# Side-chain substitutions in a minibinder for a hemerythrin-like protein

A protein surface that mixes exposed nonpolar side chains with charged ones poses a chemical dilemma. Covering the nonpolar groups releases water favorably, but covering a charge is costly unless a new partner replaces the lost water. The hemerythrin-like domain-containing protein from Desulfovibrio sp. presented such a site, a largely helical face with methionines and a phenylalanine among many acidic residues.

Target sequence: MPVSWTEDLSVNNTTLNAQHKKLLNMLNELETAILLNQGDVRYHEIITKMSNYAKEHFQTEEALLTEHAFPDVEEHISEHDEFVANLMILMFEPEAEDNTPENVLAFLKEWLVNHIMGTDKQYAAYLSERGAG

Starting minibinder, 93 residues: MRRFIAIIIEILKELLERLKKNRNNEASKAELFDEFKAFVKPKLSDHDDDDDDRDRFERMLDWLKDMNPRQAIRILKFRVKKLQKRMKKKEKQ

In silico complex, binder last:
Amino acid sequence: MPVSWTEDLSVNNTTLNAQHKKLLNMLNELETAILLNQGDVRYHEIITKMSNYAKEHFQTEEALLTEHAFPDVEEHISEHDEFVANLMILMFEPEAEDNTPENVLAFLKEWLVNHIMGTDKQYAAYLSERGAG
Amino acid sequence: MRRFIAIIIEILKELLERLKKNRNNEASKAELFDEFKAFVKPKLSDHDDDDDDRDRFERMLDWLKDMNPRQAIRILKFRVKKLQKRMKKKEKQ
């Protein structure tokens, strides 16, 4: 089931919202590739693209939080690093027992939505009060 | 594959140590990764599907090479800890 952008996902920052939308679109692209059985090459191409973009997005988000002295920035970075480490597993150890394309998709959907709706929301009000929206 | 996981832990620990020693030496980064690829080659040759495993591992090294060294070190520490937990869990079974 595709993930659609809703205003519930907004973190009140135009740049970060656009980047979150792009990650959600890549996730839907991955789901389409799985449902249409487009093959392992296409699947891994999308995973690699998502992984590279997530690294860039996290660097942008972390720089903004650091610039504005967000109190929980270290915890936020730690959550990003754990996800990137899991992406490394998905990209480079596909024989792990639970790494079917369907399980990978479910993991990515759950993590990304929960991160945006939970952890990223913690900074949304903080940055808006400082004119970083 | 307990033997494969142990080999991967050994390899990642060695990469982690080499990155720590060269954290502030940006000029040697490409040489570090080239030397490490040569170090890894014989260790992966003992695996039945080593051509595919070798290709995936080299892509992982290229992916880590594009990171700043501090980020790569943090991610490798997380990965080593996770693999060590998997090894301990299998030893209890």
């Amino acid at each position: 089931m595709p993930v659609s952008w809703t205003e519930d996902l907004s973190v009140n920052n135009t740049t970060l919202n656009a980047q979150h939308k792009k990650l959600l679109n890549m996730l839907n692209e991955l789901e389409t590739a799985i449902l249409l059985n487009q093959g392992d090459v296409r699947y891994h191409e999308i995973i690699t693209k998502m992984s590279n973009y997530a690294k860039e997005h996290f660097q942008t988000e972390e720089a903004l939080l650091t610039e504005h002295a967000f109190p929980d920035v270290e915890e936020h970075i730690s959550e990003h690093d754990e996800f990137v480490a899991n992406l490394m597993i998905l990209m480079f150890e596909p024989e792990a027992e639970d790494n079917t394309p369907e399980n990978v998709l479910a993991f990515l959907k759950e993590w990304l939505v929960n991160h945006i709706m939970g952890t990223d929301k913690q900074y949304a009000a903080y940055l808006s009060e400082r004119g970083a929206g | 594959m307990r033997r494969f996981i142990a080999i991967i832990i050994e390899i990642l620990k060695e990469l982690l140590e080499r990155l720590k020693k060269n954290r502030n030496n940006e000029a040697s980064k490409a040489e570090l990764f080239d030397e490490f690829k040569a170090f890894v080659k014989p260790k992966l040759s003992d695996h039945d599907d080593d051509d595919d495993d070798r290709d995936r591992f080299e892509r992982m090294l290229d992916w880590l090479k594009d990171m700043n060294p501090r980020q790569a070190i943090r991610i490798l520490k997380f990965r080593v800890k996770k693999l060590q937990k998997r090894m301990k869990k299998k030893e209890k079974q």

All structures and binding outcomes here were predicted from models of the interface, and none was measured. Each variant made one substitution in the working design, the best sequence up to that point.

## Variant 1: R86K

In binder helix 4, R86 only grazed target E93. Replacing it with lysine was predicted to stabilize the complex, and R86K entered the working design. The lysine kept the positive charge but had no persistent partner in this model, so the contacts did not explain the gain.

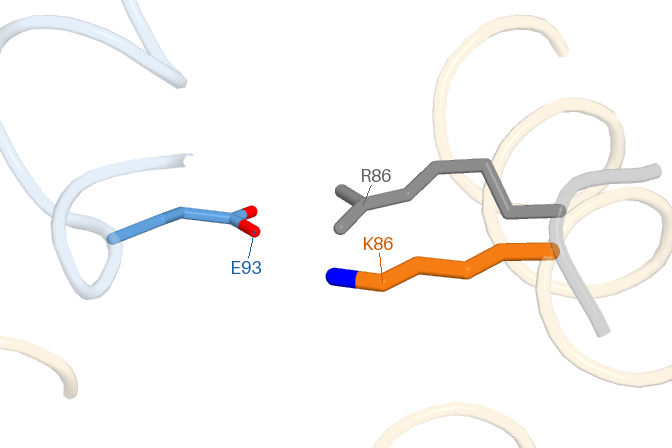
R86K near target E93, with the old side chain in gray, the new one in orange and the target residue in blue. Only one of the repeated predictions is pictured each time, with dashes for its possible hydrogen bonds; some don't hold up in repeat predictions, and the text doesn't count them.

## Variant 2: R79Q

Binder R79, also in helix 4, lay against target M88 and I89 and formed a salt bridge with E93. The glutamine variant scored below the working design and was set aside. Q79 still touched M88 and I89, but it had given up the ion pair, apparently with nothing to compensate.

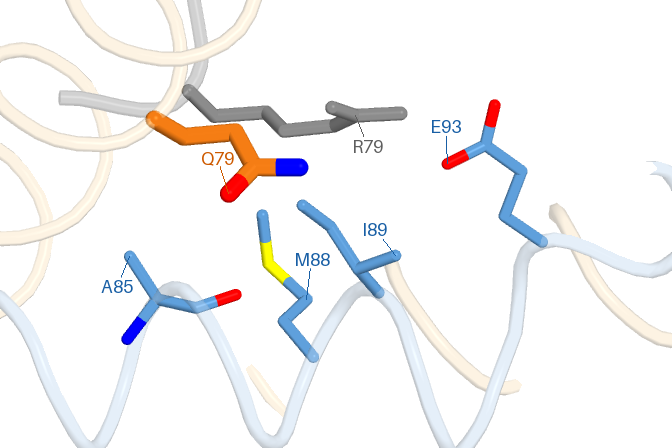
R79Q with target A85, M88, I89 and E93.

## Variant 3: W63I

Isoleucine replaced W63 of binder helix 3, which rested on target K55, V84, M88, M91 and F92, with a hydrogen bond to N52 and a backbone hydrogen bond to K55. Predicted binding was greatly reduced, and tryptophan stayed. The variant could not be placed reliably on the target. A small, branched side chain probably could not span the surface covered by the indole ring.

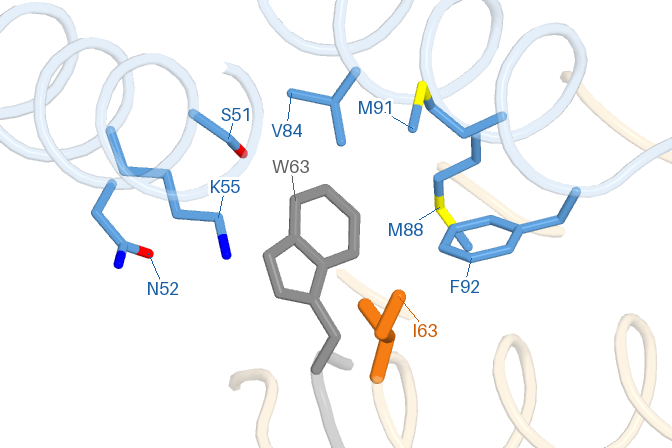
W63I with target N52, K55, V84, M88, M91 and F92.

## Variant 4: M67Q

M67, in the binder loop between helices 3 and 4, leaned on target K55. Glutamine at this position was predicted to destabilize the complex severely and was not kept. No dependable binding geometry emerged. Because the two side chains are similar in length, polarity was the likely cause: methionine can lie along the hydrocarbon part of a lysine, whereas an amide needs hydrogen-bond partners.

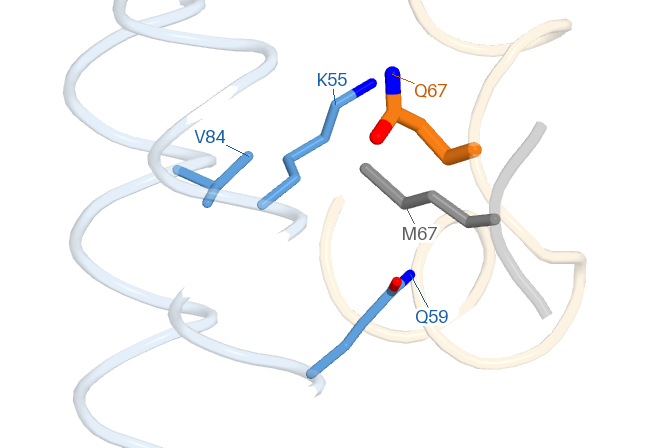
M67Q with target K55, Q59 and V84.

## Variant 5: R56Q

Binder R56, which lay against target F92 from helix 3, was changed to glutamine. The substitution was expected to reduce affinity, so arginine remained. Q56 only just reached F92, suggesting that the length and flat guanidinium group of arginine were better suited to covering the aromatic ring.

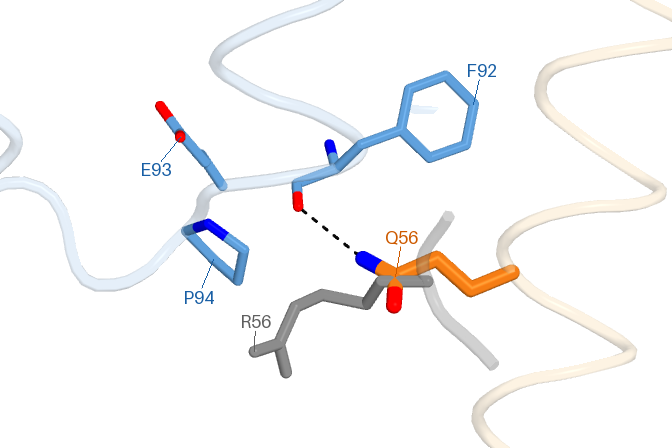
R56Q with target F92, E93 and P94.

## Variant 6: R79Y

Tyrosine replaced binder R79, the residue that touched target M88 and I89 and paired with E93. This variant outperformed the working design in silico by a wide margin, and R79Y+R86K was carried forward.

Y79 retained the M88 and I89 contacts without the salt bridge. A broad, rigid ring probably covered these nonpolar residues well enough to outweigh that loss, as glutamine had not. Shifts elsewhere may also have contributed. Binder I5 gained contact with target A96, binder F78 reached target D81, and binder K82 paired with target E82. Meanwhile, binder R59 left target F92, and binder I75 left target A85 and M88.

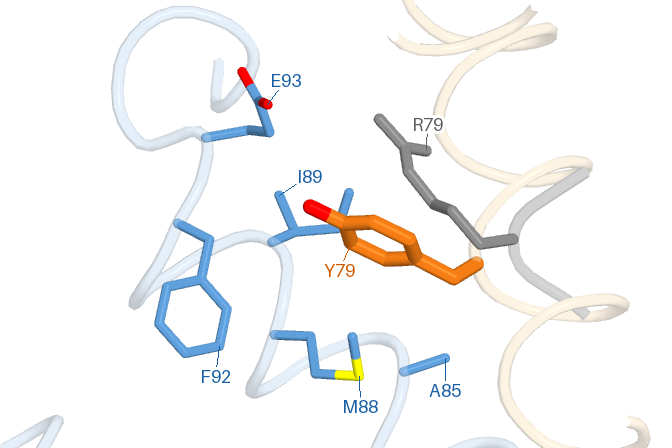
R79Y with target A85, M88, I89, F92 and E93.

## Variant 7: F4Y

F4 in binder helix 1 brushed target E93, and the change to tyrosine added a hydroxyl to its ring. Predicted binding was essentially unchanged, and F4 was retained. Y4 settled against E93 and hydrogen-bonded to it, while binder R56 lost contact with target P94. An exposed hydrogen bond competes with water, which may explain why this one brought no clear benefit.

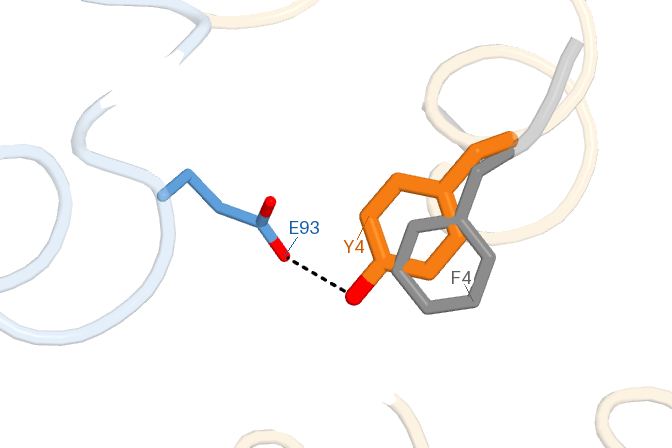
F4Y with target E93.

## Variant 8: Q71R

Arginine replaced Q71 of binder helix 4, which had only marginal contact with target Q59 and E62. The variant scored below the working design and was dropped. Yet R71 formed salt bridges with target E62 and D81 and touched I77, and binder I75 regained target A85 and M88. The contacts alone did not account for the result. Dehydrating the charges and immobilizing a long side chain may have cost more than the ion pairs returned.

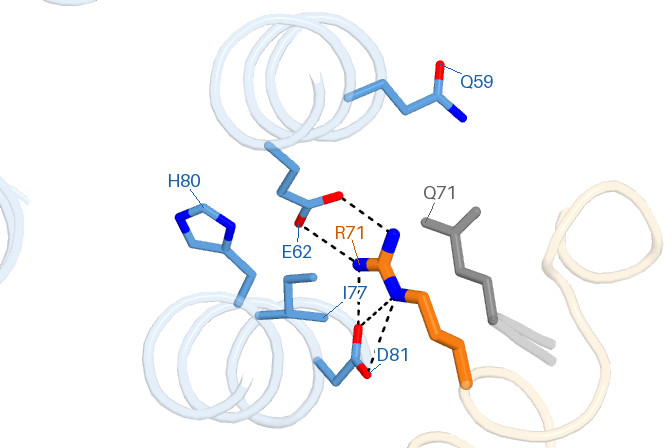
Q71R with target Q59, E62, I77, H80 and D81.

## Variant 9: I75V

Binder I75, which sat against target D81 and V84 from helix 4, was shortened to valine. The variant scored about level with the working design and was not adopted. V75 reached the same residues, although binder I5 lost target A96. The extra carbon of isoleucine apparently contributed little.

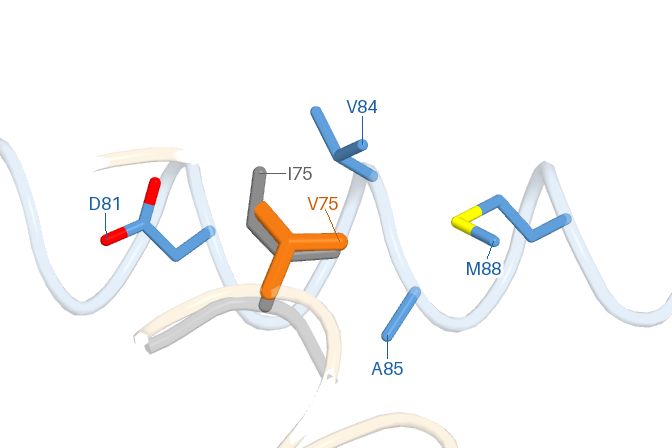
I75V with target D81, V84, A85 and M88.

## Variant 10: F4L

Leucine took the place of binder F4, whose ring lay at the edge of target E93. The substitution was predicted to destabilize the complex and was discarded. L4 made no lasting target contact, and binder I5 separated from target A96. Binder K86 also lost contact with target I89 and a salt bridge to E97, both present in the working design by this stage. Since tyrosine had been tolerated, an aromatic ring here may have helped position nearby parts of the binder.

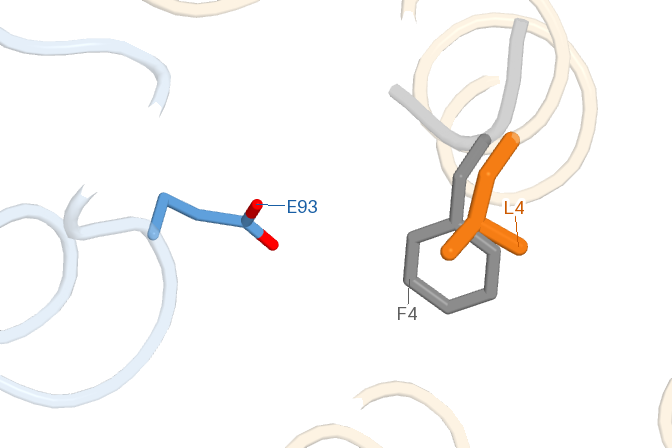
F4L with target E93.

## Variant 11: W63E

Binder W63 now touched target S51 as well as K55, V84, M88, M91 and F92, and retained its hydrogen bonds to N52 and K55. Exchanging it for glutamate was expected to reduce affinity sharply, and the variant was rejected. Its placement was too uncertain to assign contacts. A carboxylate would probably be poorly accommodated against nonpolar residues on an already acidic face.

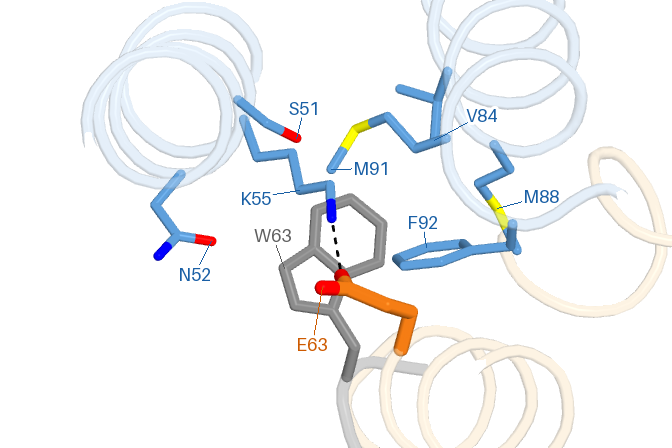
W63E with target S51, K55, V84, M88, M91 and F92.

## Variant 12: W63Q

Glutamine, a neutral hydrogen-bond donor, replaced binder W63 at the same site around target N52, M88 and F92. The variant scored far below the working design, which kept its tryptophan. Again, no reliable bound arrangement was found. Aliphatic, charged and neutral polar replacements had all fared poorly, suggesting that the site depended on the large indole surface, perhaps together with its hydrogen bonding.

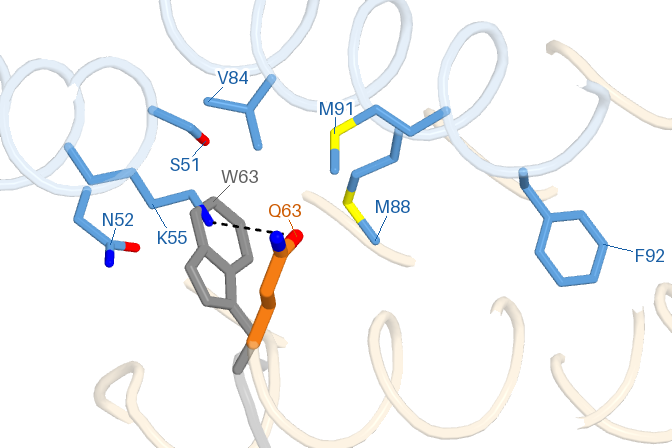
W63Q with target N52, K55, V84, M88, M91 and F92.

## Variant 13: K90N

Near the end of binder helix 4, K90 hydrogen-bonded to the backbone of target E95. With asparagine there, predicted binding stayed about the same, and lysine was retained. N90 had no consistent target partner, and binder I5 lost target A96. These peripheral contacts seemed to be dispensable.

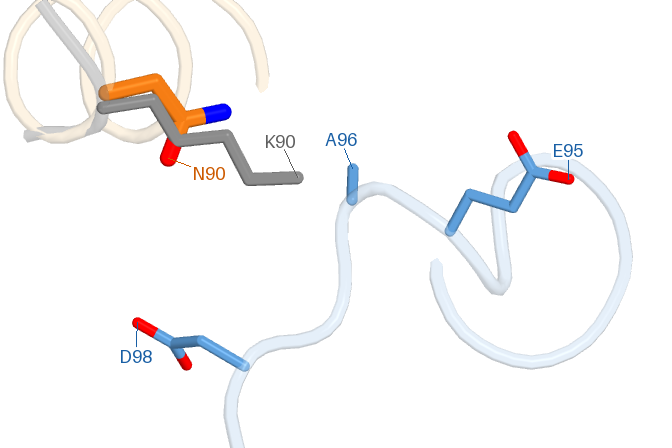
K90N with target E95, A96 and D98.

## Variant 14: F78W

Binder F78, lying across target D81 and E82 from helix 4, was enlarged to tryptophan. The variant underperformed in silico and was not carried forward. W78 touched the same residues, while binder I5 lost target A96 and binder K90 lost its bond to the target E95 backbone. Similar losses had been tolerated in K90N, so the likelier explanation was that the bulkier ring fitted this acidic surface less well.

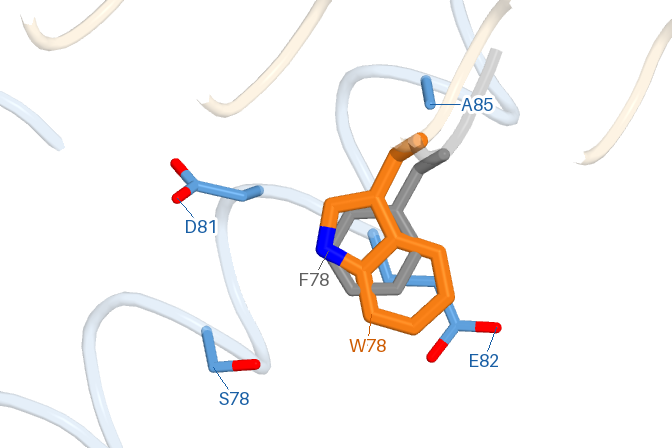
F78W with target S78, D81, E82 and A85.

## Variant 15: R74A

R74 of binder helix 4 rested on target D81 and formed a salt bridge with it. Truncation to alanine was predicted to destabilize the complex greatly, so arginine stayed. A74 still touched D81 but could not pair with its charge.

Binder R70 took up a salt bridge with target D81, and binder R59 and I75 regained target F92 and A85, respectively. However, binder R56 lost a hydrogen bond to the target F92 backbone, and binder I5 and I75 left target A96 and D81, respectively. The placement of the positive charge probably mattered, since a neighboring arginine did not make up for it.

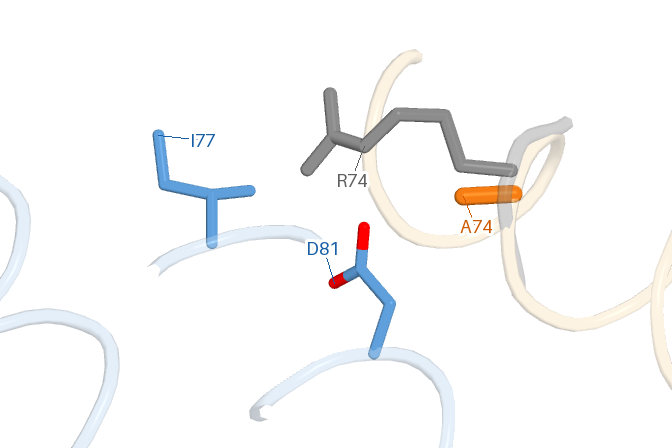
R74A with target I77 and D81.

## Variant 16: Y79H

Histidine replaced binder Y79, whose ring covered target M88 and I89. Predicted binding fell steeply, and tyrosine was kept. H79 touched both residues and also target E93, but binder K82 lost its salt bridge to target E82 and its contact with A85, and binder I5 lost target A96. Aromaticity alone appeared insufficient, probably because imidazole is smaller and more polar than the tyrosine ring.

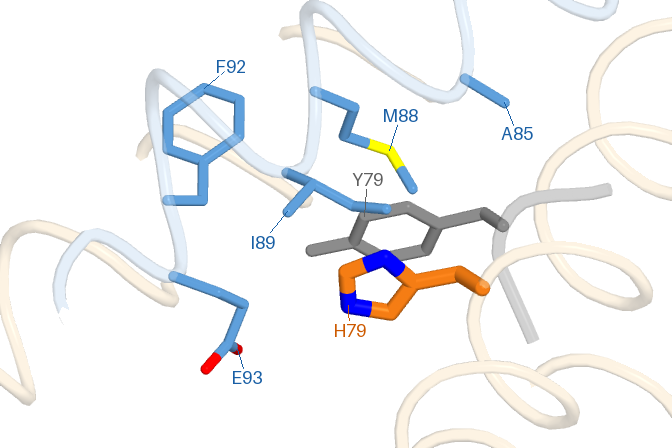
Y79H with target A85, M88, I89, F92 and E93.

## The final design: R79Y+R86K

The best design overall was R79Y+R86K, which scored far above the starting minibinder. Of its two substitutions, R79Y brought the larger predicted gain.

Final sequence: MRRFIAIIIEILKELLERLKKNRNNEASKAELFDEFKAFVKPKLSDHDDDDDDRDRFERMLDWLKDMNPRQAIRILKFYVKKLQKKMKKKEKQ

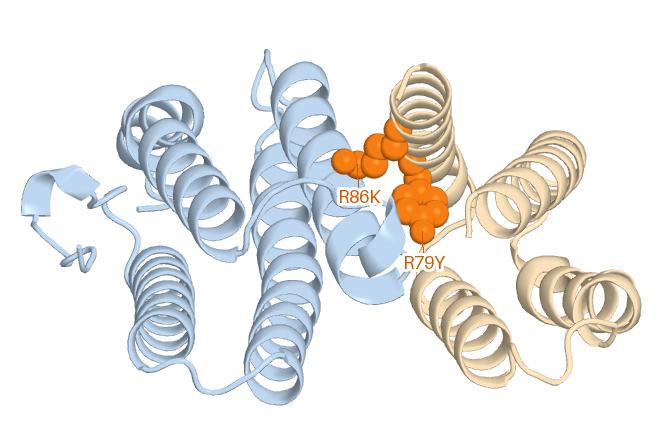
The final complex, with the target in pale blue, the binder in pale orange and the substituted side chains Y79 and K86 as orange spheres.

## What the predictions favored

The predictions favored large aromatic side chains over the nonpolar patch around target M88: tryptophan at binder position 63 and tyrosine at 79. Binder M60 and L64 also covered this patch but were not varied. Around it, the models preferred methionine at binder position 67 against target K55, arginine at 56 against target F92, and arginine at 74 paired with target D81. Elsewhere on the binder, they favored lysine over arginine at 86 and an aromatic ring at 4, and they tolerated valine at 75 and asparagine at 90.

The substitutions to avoid were smaller replacements for binder W63, glutamine at 56 or 67, glutamine or histidine at 79, alanine at 74, leucine at 4 and tryptophan at 78. Added polar contacts were no guarantee of a gain, as arginine at 71 showed. Predicted binding was best when the nonpolar center was well covered and binder R74 kept its salt bridge at the edge.